Our target is a DUF2442 domain-containing protein from the cyanobacterium Prochlorothrix hollandica. Its site is a patch of strands bearing acidic and polar side chains, bordered by loops and helices.

The target sequence, which may be one domain of the protein, is: MVPSNTLSAADLEAQIDRAERVAQLADAGEPRAQAAHYDRDTDRVVIQLRDGSVFMFPSRLGQGLAGAAAADLARVEVTPSGIGLHWERLDVDLQVPSLLRGIYGTQAWMARLRGDVG

We start from this 86-residue, three-helix minibinder: MRELSEEELEFIREFVEYLKKKVRKYYRLGPLDESDVEYLYDFAIEYLEWLIEKKGGRFDEAFDRVVKIIGYLVLKKLIEELEKEQ

The predicted pose of the binder on its target:
């Protein structure tokens, strides 16, 4: 068993500061979806944001969406807060703030996407 | 920080159980590392917002801040433990 590291006061303070900064981003009016749908013709998830803008991405970029049947992709729901997208049939969740930053999944997933230079 | 009520402690326990479930789900999809803490935190904040609404509002500002910090630290610890096993 690896010995337990005693966090220094500086290390703990740094972790709390980072947690507080992340929490402040969540409080600063995260972008929220009003509606979403799947466009079969272009294979894109289309998100209508509450501010009237539209964001879309190819479904294959989303972790858990690549290779899914169009009928399942079409069953996308916006969560009540507008922060999340949910595909019940696929058991996939994606988060609108992450998508707007170009983040479609975990770091391992993102690394695979970058390796698929096509 | 003030003393937490039993209701507040139960709320935190429910939130932490959600975080464990979410981390476990994503671990099945592939390896996780510390960079995924912030990615998974978006799910945590959405769930926390829902839990607060389900309880008919919010507790108070101090509690809300503590729970958000706990969420980040718990996710970080869970992922660090998985990194050692991956």
């Amino acid at each position: 068993m690896v010995p337990s590291n005693t966090l220094s006061a500086a290390d703990l303070e740094a972790q709390i500061d980072r947690a507080e900064r992340v929490a402040q981003l969540a409080d600063a009016g995260e972008p929220r979806a009003q509606a979403a749908h799947y466009d079969r013709d272009t294979d894109r998830v289309v998100i209508q944001l509450r501010d009237g803008s539209v964001f879309m991405f190819p479904s294959r970029l989303g972790q858990g969406l690549a290779g899914a049947a169009a009928a399942d992709l079409a069953r996308v729901e916006v969560t009540p807060s507008g922060i999340g997208l949910h595909w019940e049939r696929l058991d996939v969740d994606l988060q609108v703030p992450s998508l707007l930053r170009g983040i479609y999944g975990t770091q391992a997933w993102m690394a695979r996407l970058r390796g698929d230079v096509g | 920080m003030r003393e937490l009520s039993e209701e507040e402690l139960e709320f935190i326990r429910e939130f932490v159980e959600y975080l464990k479930k979410k981390v476990r789900k994503y671990y099945r999809l592939g390896p996780l590392d510390e960079s995924d803490v912030e990615y998974l935190y978006d799910f945590a904040i959405e769930y926390l917002e829902w839990l607060i609404e389900k309880k008919g509002g919010r507790f108070d500002e101090a509690f809300d801040r503590v729970v958000k910090i706990i969420g980040y630290l718990v996710l970080k610890k869970l992922i660090e433990e998985l990194e050692k096993e991956q």

Every complex here is a model, and every binding outcome is a prediction drawn from those models rather than a measurement.

At the outset, the binder's first helix offers K22 and K25 to the target's D91 and D93. Its second helix lays F43 and E46 across the strands around target Q95, and its third meets the target helix that carries I16. Each variant mutates the best binder so far, which we call the current lead.

## Variant 1: L40→I

We begin with L40→I, in the second helix, and get a far better predicted binder. Neither side chain has a steady contact with the target, but the pose shifts. Binder Y18 gains a hydrogen bond to target D93, and binder K21 packs and forms a salt bridge with target D91, while binder K25 gives up its salt bridges. The branched isoleucine may act indirectly, by changing how the helices settle. This becomes the current lead.

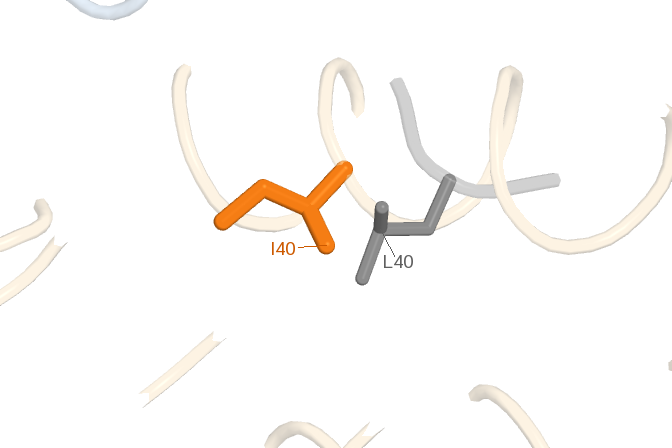
The binder's L40→I, with no target residue near enough to draw; in the close-ups, old side chains are gray, new ones orange and target residues blue. Each close-up shows one of several predicted models, with close polar atoms joined by dashes; the description keeps to bonds found in a majority of the models.

## Variant 2: K25→R and Y72→R

Pairing K25→R in the first helix with Y72→R in the third is disfavored by the calculation. R25 keeps the hydrogen bond to the backbone of target D91 and adds a salt bridge, while R72 loses the tyrosine's faint touch on target Q15. The added charge pair is not enough, and this variant cannot tell us which mutation is responsible.

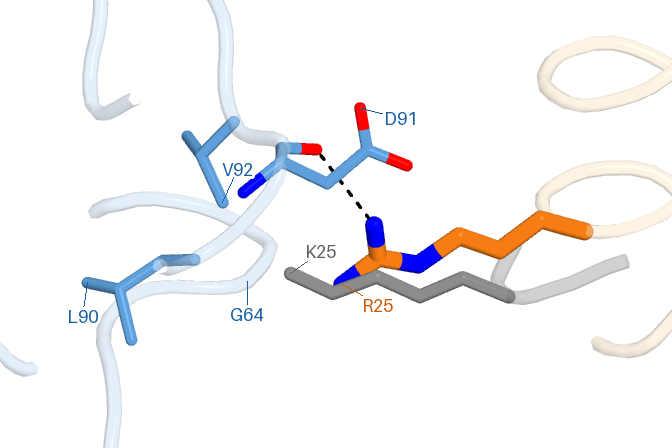
The binder's K25→R beside target G64, L90, D91 and V92.

## Variant 3: K25→Y and W50→Y

K25→Y together with W50→Y, in the second helix, gives a far poorer predicted binder. In the current lead, W50 hydrogen-bonds to target E77 and lies against target H86 and E88, while K25 bonds to the backbone of target D91. The variant cannot be placed reliably, so we have no new contacts to compare.

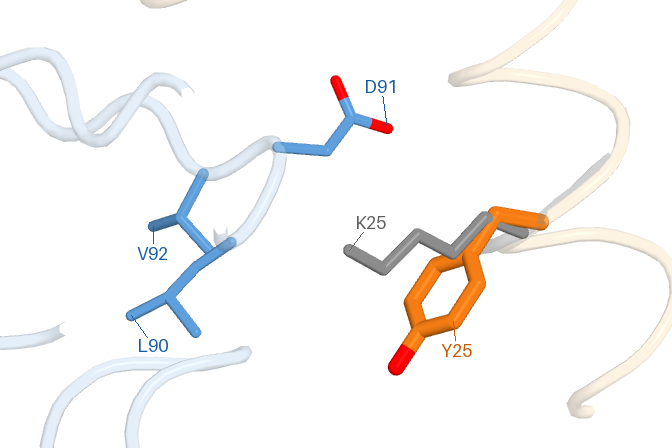
The binder's K25→Y, laid onto the earlier pose, near target L90, D91 and V92.

## Variant 4: Y26→S

Y26→S, in the first helix, is strongly disfavored by the calculation. The tyrosine rests against target Q63 and T106, and with serine the model finds no dependable pose. A side chain this small presumably cannot fill the space that the ring spans.

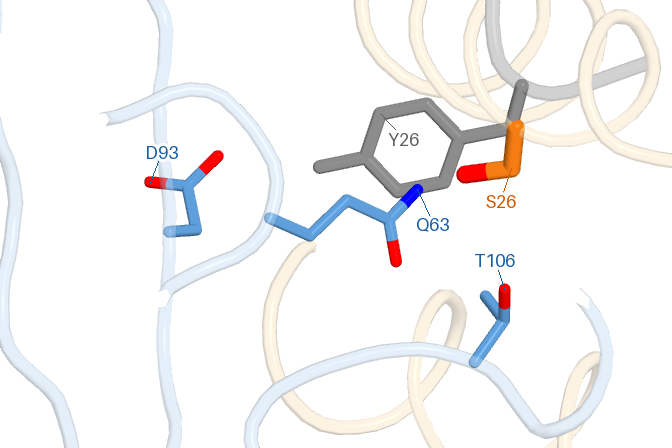
The binder's Y26→S among target Q63, D93 and T106.

## Variant 5: K25→R

On its own, K25→R makes a poorer predicted binder. The arginine leans on target D91, but its hydrogen bond goes to the backbone of target L90, where the lysine's went to D91. The longer side chain may fit this edge of the site less comfortably in the current lead.

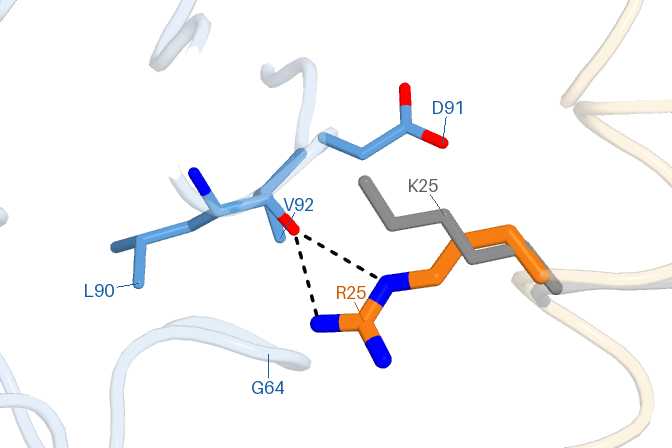
The binder's K25→R, with the old binder laid onto the new pose, near target G64, L90, D91 and V92.

## Variant 6: D33→R and L73→I

The calculation strongly disfavors D33→R, in the loop after the first helix, combined with L73→I in the third. Before and after, position 33 only grazes target Q107, and position 73 target L12 and Q15. Elsewhere, binder E38 gains a salt bridge to target R18, but binder K21 and K25 lose their hold on target D91. That loss may matter, though we cannot assign it to either mutation.

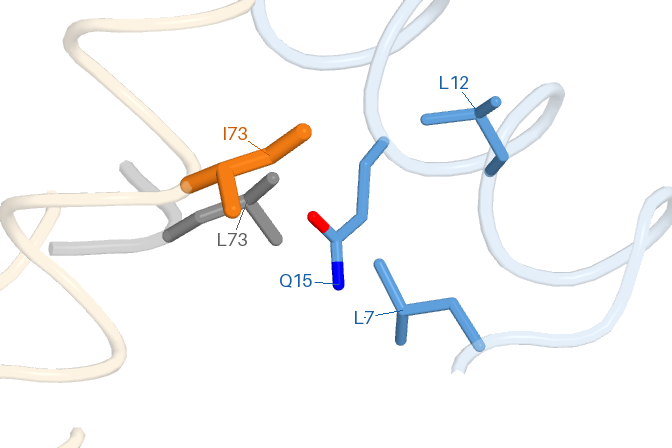
The binder's L73→I near target L7, L12 and Q15.

## Variant 7: K54→E

Reversing a charge in the second helix with K54→E yields a far poorer predicted binder. The lysine forms a salt bridge with target E77, whereas the glutamate has no steady partner and is probably repelled. Farther away, binder Y18 and K21 also let go of target D93 and D91.

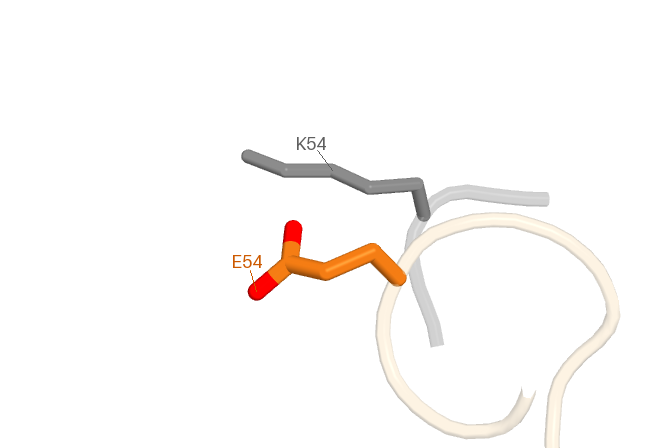
The binder's K54→E, with the old binder laid onto the new pose and no target residue near enough to draw.

## Variant 8: D33→T and W50→Y

With D33→T and W50→Y, the design is a far poorer predicted binder. T33 now sits against target Q107. Y50 keeps the tryptophan's contacts with target E77 and H86 but no longer reaches E88, and binder L32 and Y39 lose contacts around target G105 and T106. Both variants containing Y50 fare badly, which suggests that the larger ring matters, although neither isolates it.

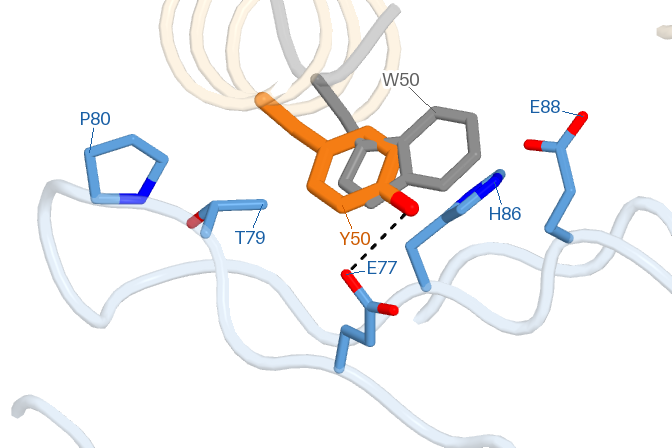
The binder's W50→Y with target E77, T79, P80, H86 and E88.

## Variant 9: L29→Y

L29→Y, at the end of the first helix, is disfavored by the calculation. Leucine nestles against target W109 and R112; tyrosine keeps W109 but trades R112 for Q63. Binder Y39 also leaves target Q95 and picks up T106. The bulkier ring seems to nudge the binder into a less suitable position.

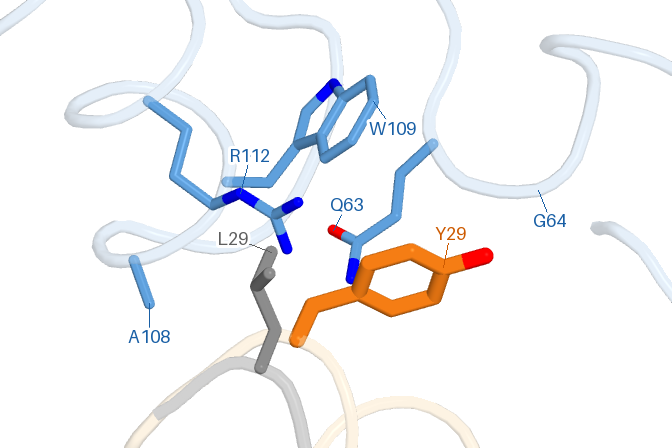
The binder's L29→Y among target Q63, A108, W109 and R112.

## Variant 10: D42→T

D42→T, in the second helix, produces a far poorer predicted binder. The aspartate only brushes target Q95, while threonine packs against it and forms a hydrogen bond. However, binder Y39 loses its own contacts with Q95, and binder K22 stops packing against target D91. A local gain may therefore come at the expense of other residues.

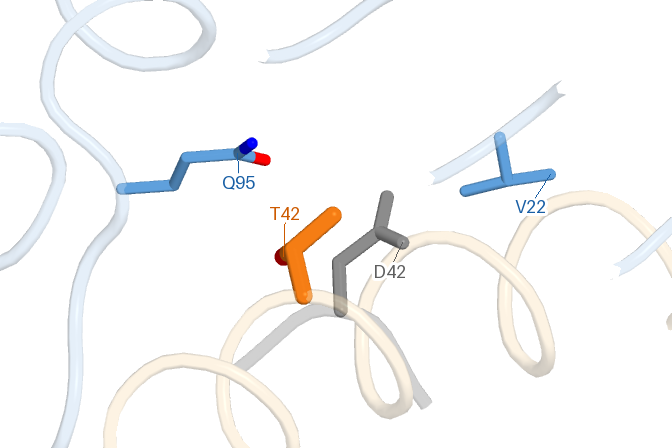
The binder's D42→T with target V22 and Q95.

## Variant 11: Y18→K and Y26→R

Two first-helix mutations, Y18→K and Y26→R, are together strongly disfavored. They remove the tyrosine that hydrogen-bonds to target D93 and the one that lies against target Q63 and T106, and no trustworthy pose emerges. Positive charge apparently cannot stand in for this pair of rings, even near an acidic patch.

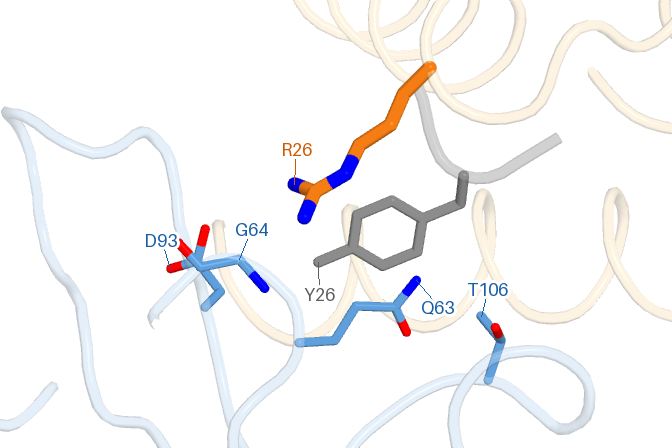
The binder's Y26→R, laid onto the earlier pose, near target Q63, G64, D93 and T106.

## Variant 12: I69→F

In the third helix, I69→F gives a poorer predicted binder. Isoleucine touches target I16, and phenylalanine extends that contact to L7, L12 and Q15. Meanwhile, binder Y39 loses target Q95 and binder W50 loses target E88. Extra packing at the margin may be pulling the binder away from the strands.

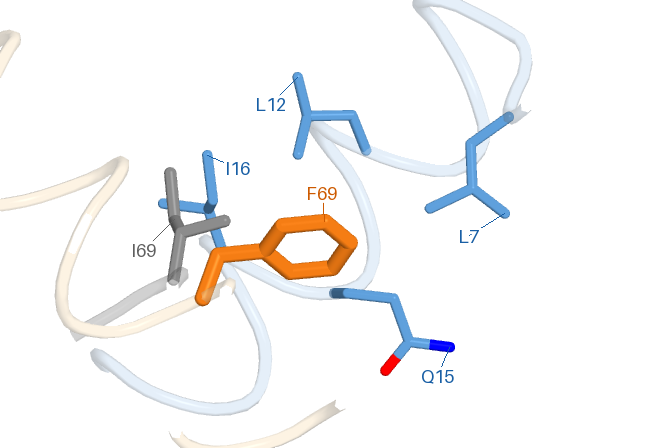
The binder's I69→F against target L7, L12, Q15 and I16.

## Variant 13: Y41→H and F43→L

Y41→H and F43→L, both in the second helix, are favored by the calculation. Y41 only skims target A19, and H41 has no steady contact. L43 keeps the phenylalanine's packing against target D93 and Q95 and adds L94, although binder K22 and Y39 shed some contacts. Leucine may sit more snugly on this strand, but the two effects cannot be separated. Both mutations go forward in the current lead.

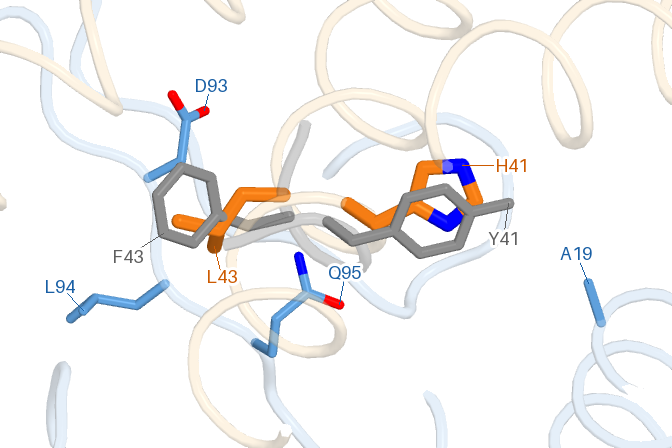
The binder's F43→L and Y41→H with target A19, D93, L94 and Q95.

## Variant 14: K21→R

K21→R, in the first helix, makes a better predicted binder. Like the lysine, the arginine packs against target D91 and forms a salt bridge with it, so the contacts alone do not explain the gain. Its broad, flat charged group may engage the carboxylate more effectively. The current lead now includes R21.

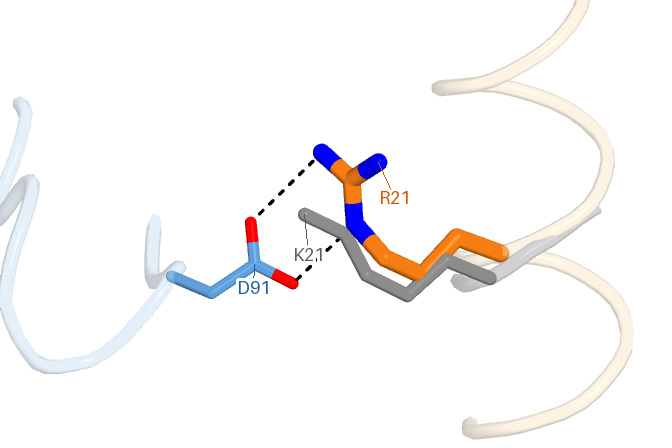
The binder's K21→R beside target D91.

## Variant 15: E61→A and K68→S

Trimming two third-helix side chains with E61→A and K68→S leaves predicted binding about the same. Neither position has a steady target contact before or after, which fits the result. We keep the current lead.

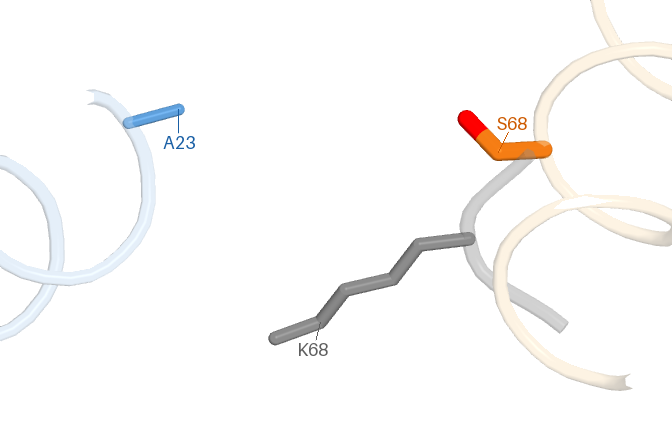
The binder's K68→S near target A23.

## Variant 16: K25→R

Tried on the current lead, K25→R is neither favored nor disfavored. The lysine here makes only glancing contact with target L90 and D91, while arginine forms a salt bridge with D91 and hydrogen-bonds to its backbone. Yet binder R21 stops packing against that aspartate, and binder I69 loses target I16. Gains and losses may cancel, and the mutation is not kept.

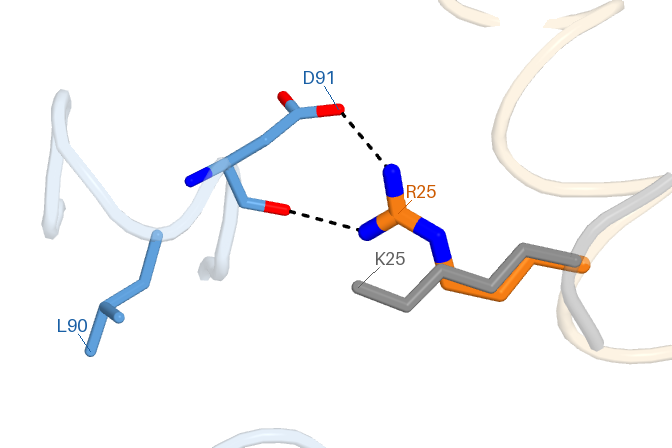
The binder's K25→R next to target L90 and D91.

## Variant 17: E61→A

E61→A alone gives a comparable predicted binder. Neither glutamate nor alanine steadily engages the target from this third-helix position, so the charge appears dispensable. The current lead stands.

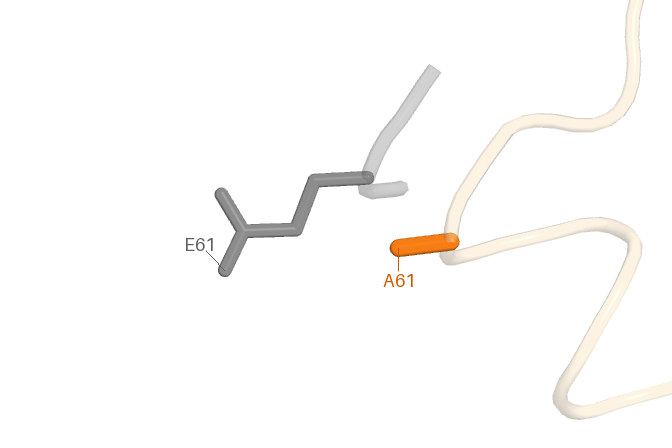
The binder's E61→A, with no target residue near enough to draw.

## What the predictions favor

The best design overall is variant 14, which carries K21→R, L40→I, Y41→H and F43→L. It is a far better predicted binder than the starting design, and its interface is modeled with confidence.

Its sequence is: MRELSEEELEFIREFVEYLKRKVRKYYRLGPLDESDVEYIHDLAIEYLEWLIEKKGGRFDEAFDRVVKIIGYLVLKKLIEELEKEQ

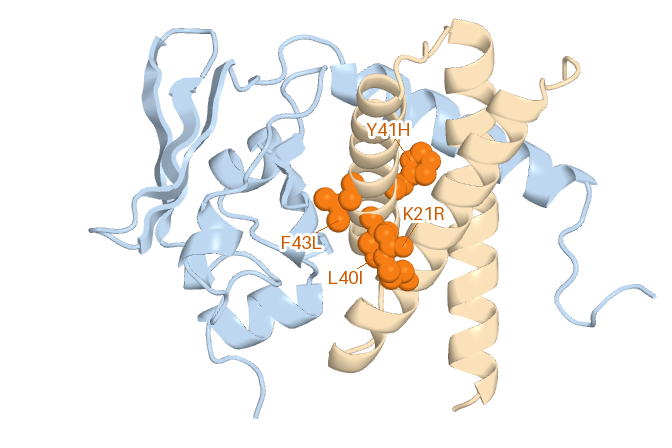
The whole final complex, with the target pale blue, the binder pale orange and the side chains that differ from the start as orange spheres.

So what does this target want? Along the binder's first helix, the predictions favor hydrogen-bond donors and positive charges facing target D91 and D93. Binder Y18, R21 and K22 supply them, with arginine preferred to lysine at 21 but bringing no benefit at 25. Farther along, tyrosine at binder position 26, against target Q63 and T106, is much preferred to serine, and leucine at 29, against target W109 and R112, is preferred to tyrosine.

The second helix carries most of the remaining modeled interface. Binder S35 and D36 hydrogen-bond to target Q107, binder Y39 and L43 provide packing around target Q95, and binder E46 hydrogen-bonds to target T79 and S81. Near target E77, the predictions favor a positive side chain at binder position 54 and probably tryptophan at 50. They also favor isoleucine at binder position 40, even without a steady target contact.

The calculations argue against an acid at binder position 54, threonine at 42 and phenylalanine at 69, while positions 61 and 68 tolerate smaller side chains. Above all, they suggest judging each new contact by what the rest of the interface gives up to make it.